# Side-chain changes in a nanobody designed against S100-A5

The target is protein S100-A5.

Target sequence: METPLEKALTTMVTTFHKYSGREGSKLTLSRKELKELIKKELCLGEMKESSIDDLMKSLDKNSDQEIDFKEYSVFLTMLCMAYNDFFLEDNK

Starting nanobody, numbered sequentially along the chain: QVQLVESGGALVQPGGSLRLSCAASGFNPLHSVERWYRQAPGKEREWVAGMLVFSGRTSYEDSVKGRFTISRDDARNTVYLQMNSLKPEDTAVYYCNVSYMGDYWGQGTQVTVSS

Predicted starting complex, target first:
Amino acid sequence: METPLEKALTTMVTTFHKYSGREGSKLTLSRKELKELIKKELCLGEMKESSIDDLMKSLDKNSDQEIDFKEYSVFLTMLCMAYNDFFLEDNK
Amino acid sequence: QVQLVESGGALVQPGGSLRLSCAASGFNPLHSVERWYRQAPGKEREWVAGMLVFSGRTSYEDSVKGRFTISRDDARNTVYLQMNSLKPEDTAVYYCNVSYMGDYWGQGTQVTVSS
């Protein structure tokens, strides 16, 4: 039986492929695919075009203008760290 | 490199209002938690308010809920603390803090609430 943590990892992987398979390379996220992933899966509502550009720039370490799975994983880890930091203060 | 500059501290009367600003640079704000702390004379620094920038979710220390509001201007990468219904107990040096792969602090700005 898959544990909740294993399910979370599987969800991260399947979410990447749900969006990366839509256009261009199936192994990377384009800017458009990244924007849609964030909008639909991370519940942000509005996200400014300049914020997406800044995010792409910070994540695209090999400068190919696409986000591979490694870069996506780093993005999620950084968010997790920010959520944890915020959560600790909220719970005192 | 991360830099934070607070402004807006002043002397105000009880019941008054004041808005603090923290101009920030040198990091990707989407991965940060932005906060305000304060330190009164002879007391330890205490957390006042925070914002998880990615989601916009905010949280407040109980004694300031309903009186203080944290917000940000994304274009200027500036964080605000709107302080209403100020009390003498709010007198302190207020510090801007950013958590982004480490903790970064501003220099502080003095708020004094007195008759």

Every structure and binding effect described here is predicted by computation rather than measured in a laboratory.

## Variant 1

Changing D to N at position 103, in the binder's CDR3, is predicted to be tolerated. Neither residue makes a lasting contact with the target, which may be why removing the negative charge matters so little. The starting design remains the parent sequence, the best so far and the basis for the next variant.

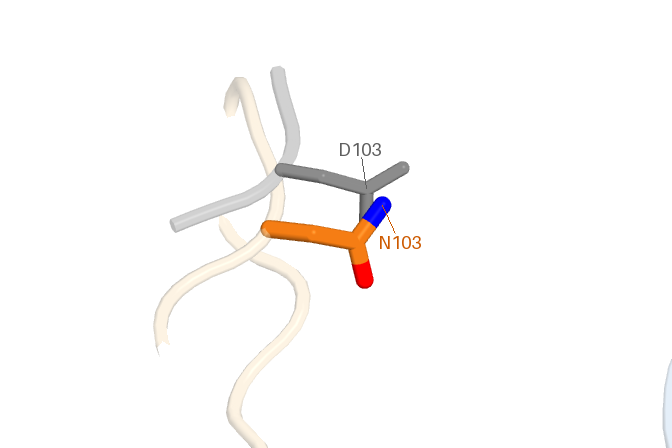
D to N at position 103, with the old side chain gray and the new one orange; target residues, blue in other close-ups, are too distant to appear. Dashes in these pictures mark polar contacts in a single prediction; some don't hold up in repeat predictions, and the text doesn't count them.

## Variant 2

Two changes, F to W at position 54 in CDR2 and S to F at position 99 in CDR3, are together predicted to be advantageous.

The binder's F54 lies against the hydrophobic target residues I38, L42, L44, F75 and L79. The larger W54 keeps all but L44, reaches target M47 and Y83, and hydrogen-bonds to the backbone of L42. At binder position 99, a hydrogen bond to target D85 gives way to packing against M81, A82 and D85. Elsewhere, binder M101 meets target M78, and binder R57 gains contact with target F87 but loses its salt bridge to D90.

Burying more nonpolar surface plausibly explains the gain, though neither change can be credited alone. Both enter the parent sequence.

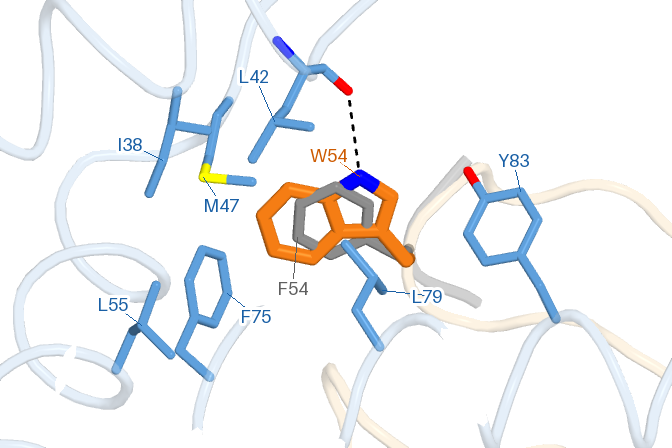
F to W at position 54, among target I38, L42, M47, L55, F75, L79 and Y83.

## Variant 3

In CDR1, N to Q at position 28 is expected to help. The binder's N28 hydrogen-bonds to target S58, whereas Q28 rests against L55 on the same helix. Glutamine keeps the amide and adds a methylene group, which may let it reach the leucine while remaining polar at its tip. The change is carried forward.

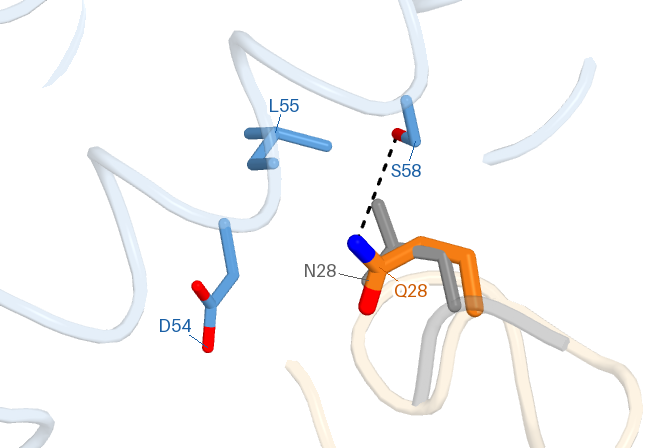
N to Q at position 28, beside target D54, L55 and S58.

## Variant 4

Combining L to Y at position 52 in CDR2 with F to N at position 99 in CDR3 gives a large predicted loss. In the parent sequence, L52 sits against target A82, Y83 and F86, and binder F99 against target M81 and D85. The variant cannot be placed reliably on the target, so its contacts are unknown. Crowding at 52 or lost nonpolar surface at 99 could be responsible, and neither change is kept.

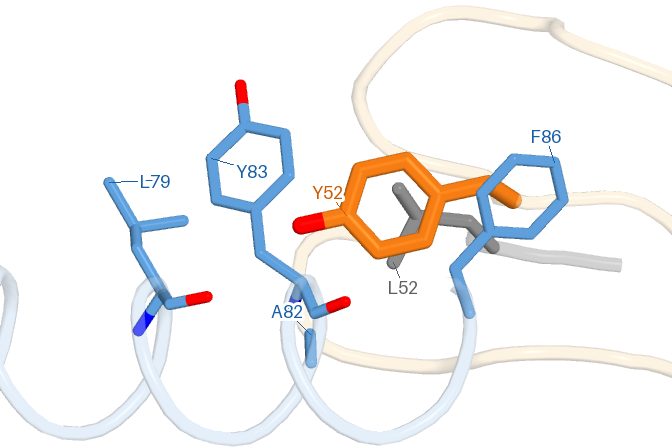
L to Y at position 52, with target L79, A82, Y83 and F86.

## Variant 5

With Q to H at position 28 in CDR1 and S to Q at position 55 in CDR2, the nanobody is less likely to bind, by the model. Its H28 keeps contact with target L55, adds D54 and hydrogen-bonds to the backbone of S51. Binder S55 grazes target C43, G45 and Y83, while Q55 grazes only Y83.

Binder L30 and H31 gain contacts, but W54 loses its packing against target I38 and F75, along with a backbone hydrogen bond that the parent makes to target G45. Disturbing the tryptophan may outweigh the gains, whichever change causes it. Both are dropped.

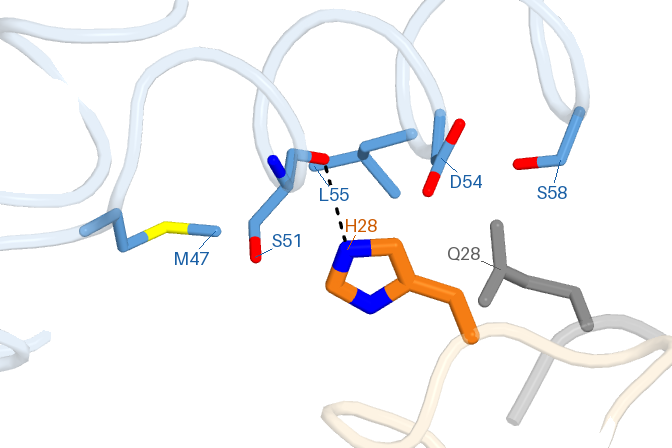
Q to H at position 28, near target M47, S51, D54, L55 and S58.

## Variant 6

Changing R to N at position 57, in CDR2, is predicted to be strongly damaging. The binder's R57 lies along target F86, and the shorter asparagine might cover that ring less well in this parent. The variant yields no dependable complex, however, so the cause is uncertain. R57 stays.

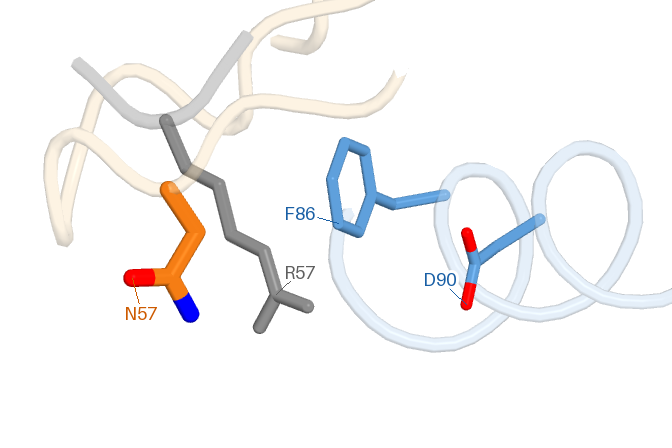
R to N at position 57, with target F86 and D90.

## Variant 7

Also in CDR2, S to I at position 59 is expected to hurt. The serine hydrogen-bonds to target D90. Isoleucine touches target F86, E89 and D90 but cannot make that bond, and a nonpolar group beside carboxylates is probably a poor exchange. Binder L30 also loses contact with target L55, and binder W54 its backbone bond to target G45. The parent sequence stands.

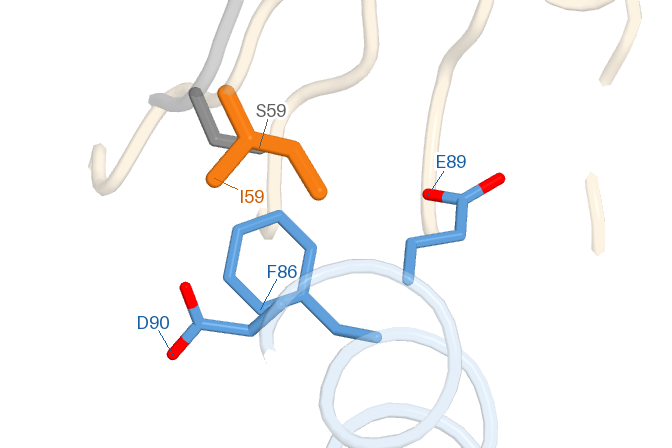
S to I at position 59, beside target F86, E89 and D90.

## Variant 8

Pairing V to T at position 33 in CDR1 with G to N at position 50 in CDR2 brings a predicted loss. Binder V33 packs against target A82 and F86, while T33 hydrogen-bonds to the A82 backbone and touches D85 and F86. Binder N50 presses on target F86, which the glycine only brushes, and binder R35 loses its bond to the backbone of target D85. Both changes put polar groups against a hydrophobic ring, a possible cost that cannot be assigned to either alone. Neither is retained.

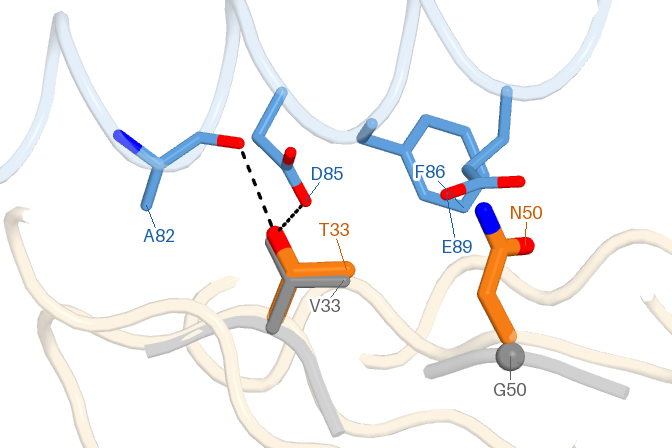
V to T at position 33 and G to N at position 50, with target A82, D85, F86 and E89.

## Variant 9

The model makes binding far less likely after S to W at position 32, in CDR1. The serine only skims target A82, and the variant has no reliably predicted placement. A lightly contacting position need not have spare room, and the bulky indole may distort the loop. S32 is kept.

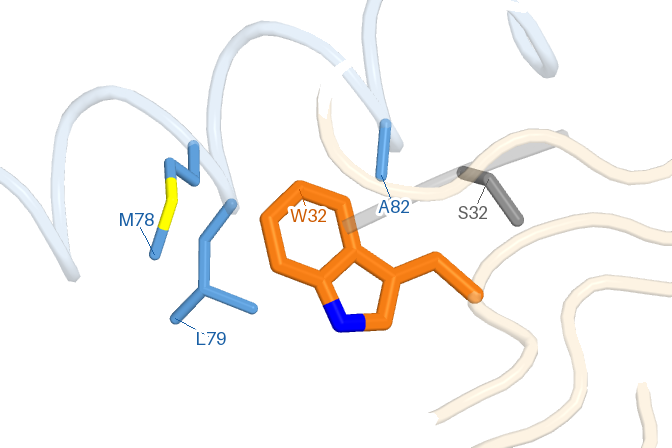
S to W at position 32, near target M78, L79 and A82.

## Variant 10

In the same loop, L to F at position 30 gives a large predicted loss. The leucine nestles against target M47 and L55, but with phenylalanine the model finds no convincing arrangement. Since both residues are hydrophobic, the size or rigid shape of the ring is the likelier problem. The change is discarded.

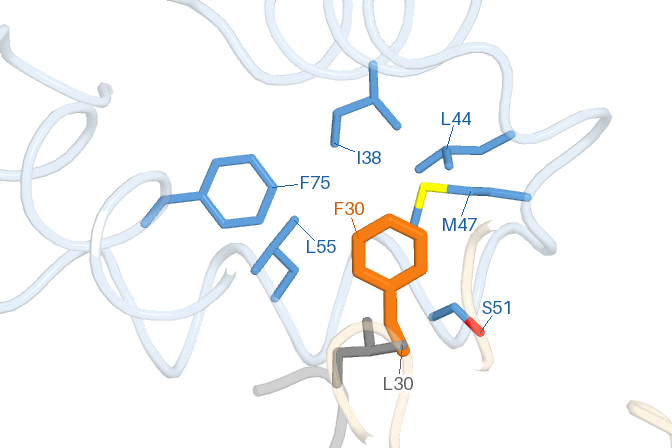
L to F at position 30, among target I38, L44, M47, S51, L55 and F75.

## Variant 11

Changing H to L at position 31, in CDR1, is predicted to be advantageous. The histidine contacts target F75 and M78. Leucine keeps both and adds target L55 and L79. All these partners are nonpolar, so an aliphatic side chain probably suits them better than an imidazole, whose nitrogens are costly to bury without hydrogen bonds. L31 joins the parent sequence.

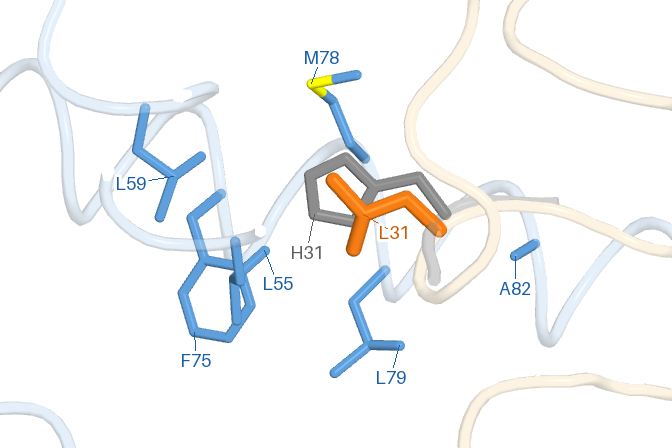
H to L at position 31, among target L55, L59, F75, M78, L79 and A82.

## Variant 12

Made alone, L to Y at position 52 in CDR2 is expected to hurt greatly. Tyrosine retains the leucine's contacts with target A82, Y83 and F86 and adds a hydrogen bond to the backbone of L79. However, binder W54 loses target Y83 and its backbone bond to G45, and binder R57 loses target F87.

The larger ring appears to fit at its neighbors' expense. It could also account for the loss in variant 4, although the effect of N99 there remains unknown. L52 stays.

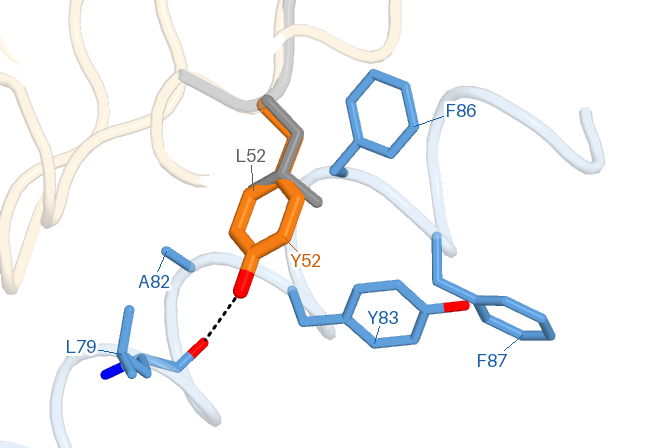
L to Y at position 52, with target L79, A82, Y83, F86 and F87.

## Variant 13

In CDR1, R to K at position 35 is predicted to be tolerated. Lysine preserves the salt bridge to target D85 but gives up arginine's bond to the D85 backbone and its contact with E89. Meanwhile binder V33 reaches target D85, and binder R57 trades target F87 for a salt bridge to D90. These exchanges seem to balance, and the parent sequence is unchanged.

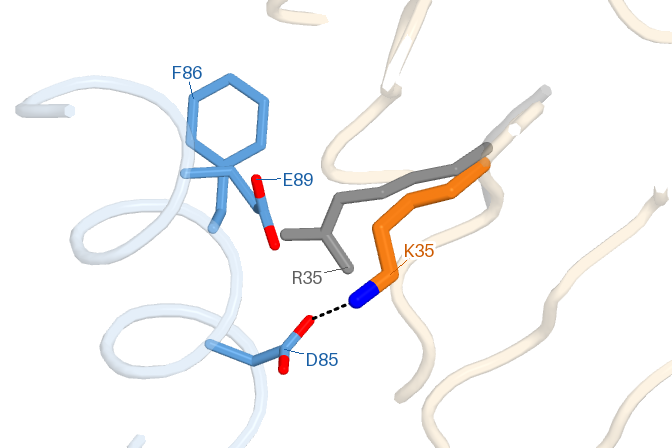
R to K at position 35, beside target D85, F86 and E89.

## Variant 14

Changing V to R at position 33, in CDR1, produces a large predicted loss. Arginine forms salt bridges with target D85 and E89 and still touches F86, but loses valine's contact with A82. Binder W47 gains a hydrogen bond to target E89, while binder R35, R57 and F99 lose their respective contacts with the target's D85 backbone, F87 and A82. New salt bridges apparently cannot repay the disruption of close packing. As variant 8 also suggests, a small nonpolar residue seems to belong here, and V33 is retained.

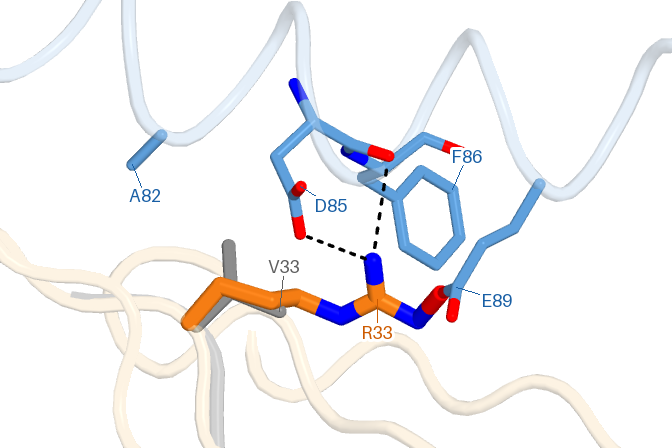
V to R at position 33, with target A82, D85, F86 and E89.

## Variant 15

After H replaces arginine in CDR1, a change of R to H at position 35, the nanobody is about as likely to bind, by the model. Histidine hydrogen-bonds to target D85 and still touches E89, although the salt bridge is gone. Binder V33 gains target D85, and binder R57 loses target F87. A polar partner for D85 may thus be enough without a full positive charge. The parent sequence keeps R35.

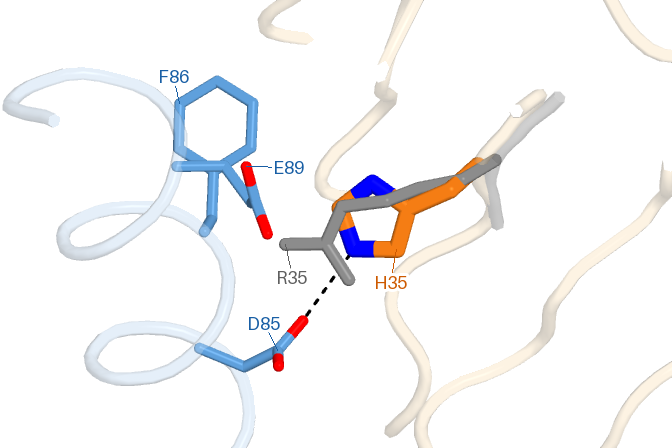
R to H at position 35, beside target D85, F86 and E89.

## Variant 16

In CDR2, T to D at position 58 is expected to be neutral. Both residues make only glancing contact with target F86, so the added charge probably lies outside the closely packed interface. The change is not adopted.

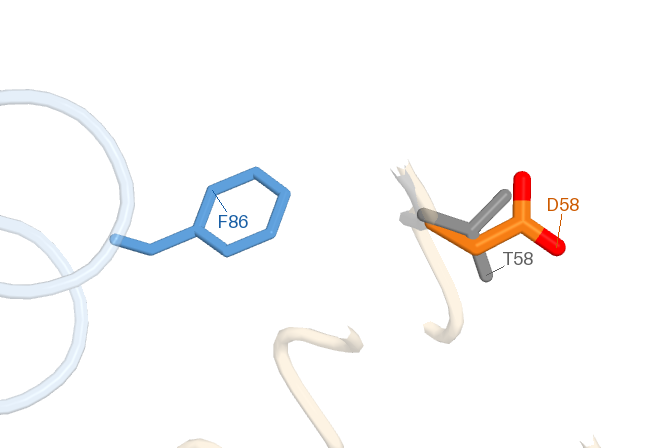
T to D at position 58, near target F86.

## Variant 17

Changing S to F at position 32, in CDR1, is predicted to be severely damaging. Serine has only marginal contact with target A82, and the phenylalanine variant cannot be positioned with confidence. Together with variant 9, this suggests that the loop cannot accommodate a large aromatic residue here. S32 remains.

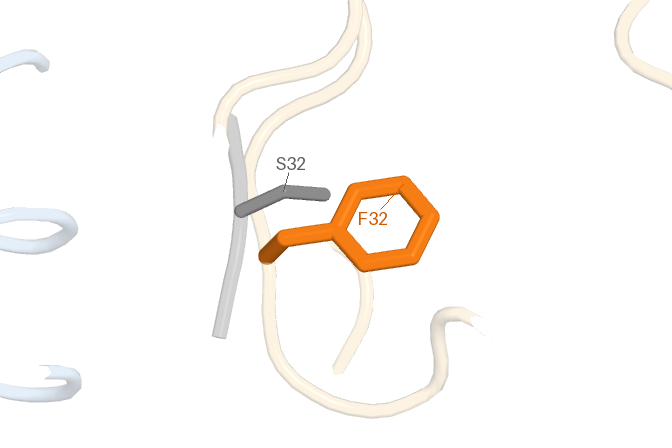
S to F at position 32, with no target residue near enough to be drawn.

## Variant 18

In CDR3, F to Y at position 99 brings no clear predicted gain or loss. Tyrosine keeps the ring's contacts with target A82 and D85 but loses M81. Either aromatic residue appears to serve, and the parent sequence retains F99.

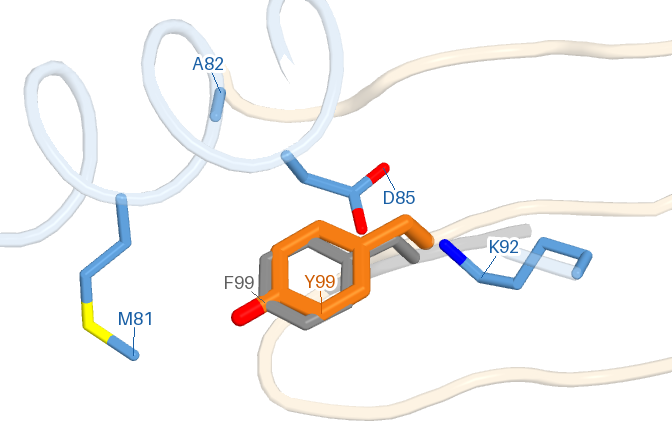
F to Y at position 99, with target M81, A82, D85 and K92.

## Variant 19

On the current parent sequence, R to N at position 57 in CDR2 is predicted to be tolerated. Arginine covers target F86 and F87, while asparagine touches only F86. The same change gives a large predicted loss in variant 6, whose parent differs only in having H31. Better packing by binder L31 may make R57 less necessary, though the contacts do not establish this. The change is not carried forward.

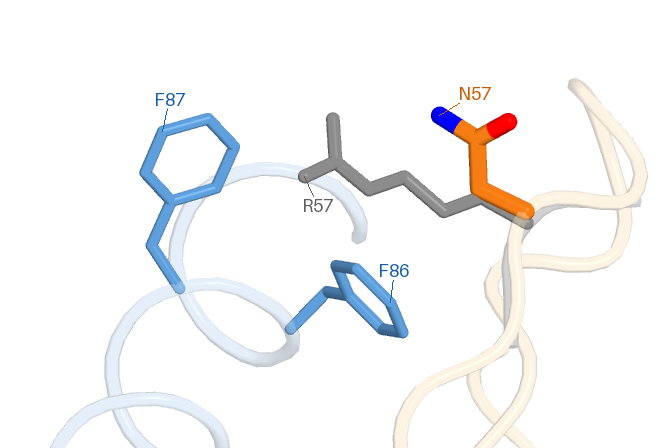
R to N at position 57, beside target F86 and F87.

## The resulting design

The best design overall is variant 11: QVQLVESGGALVQPGGSLRLSCAASGFQPLLSVERWYRQAPGKEREWVAGMLVWSGRTSYEDSVKGRFTISRDDARNTVYLQMNSLKPEDTAVYYCNVFYMGDYWGQGTQVTVSS

It carries N to Q at position 28, H to L at position 31, F to W at position 54 and S to F at position 99. By the model it is far more likely to bind than the starting nanobody, and its interface is predicted with moderate confidence.

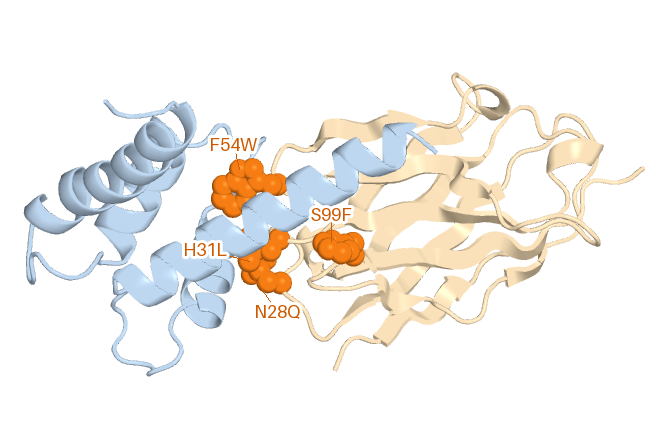
The whole final complex, with the target pale blue, the binder pale orange and the side chains that differ from the start as orange spheres.

## What S100-A5 wants from a binder

The predictions favor well-fitted hydrophobic side chains against the target's helices. Binder W54 and L31 share the patch around target L55, F75 and L79, with binder L30 and Q28 also resting on L55. Compact V33 and L52 in the binder cover target A82 and F86, and an aromatic residue at binder position 99, either F or Y, lies against A82 and D85.

The target's acidic residues are predicted to prefer polar partners: R, K or H at binder position 35 for D85, and serine at 59 for D90. Binder R57 is the safer choice beside target F86, since tolerance of its replacement varies with the parent.

The predictions argue against large aromatics at binder position 32, replacing leucine with a ring at 30 or 52, arginine at 33 and isoleucine at 59. They favor preserving the fit of the hydrophobic core over adding hydrogen bonds or salt bridges that unsettle it.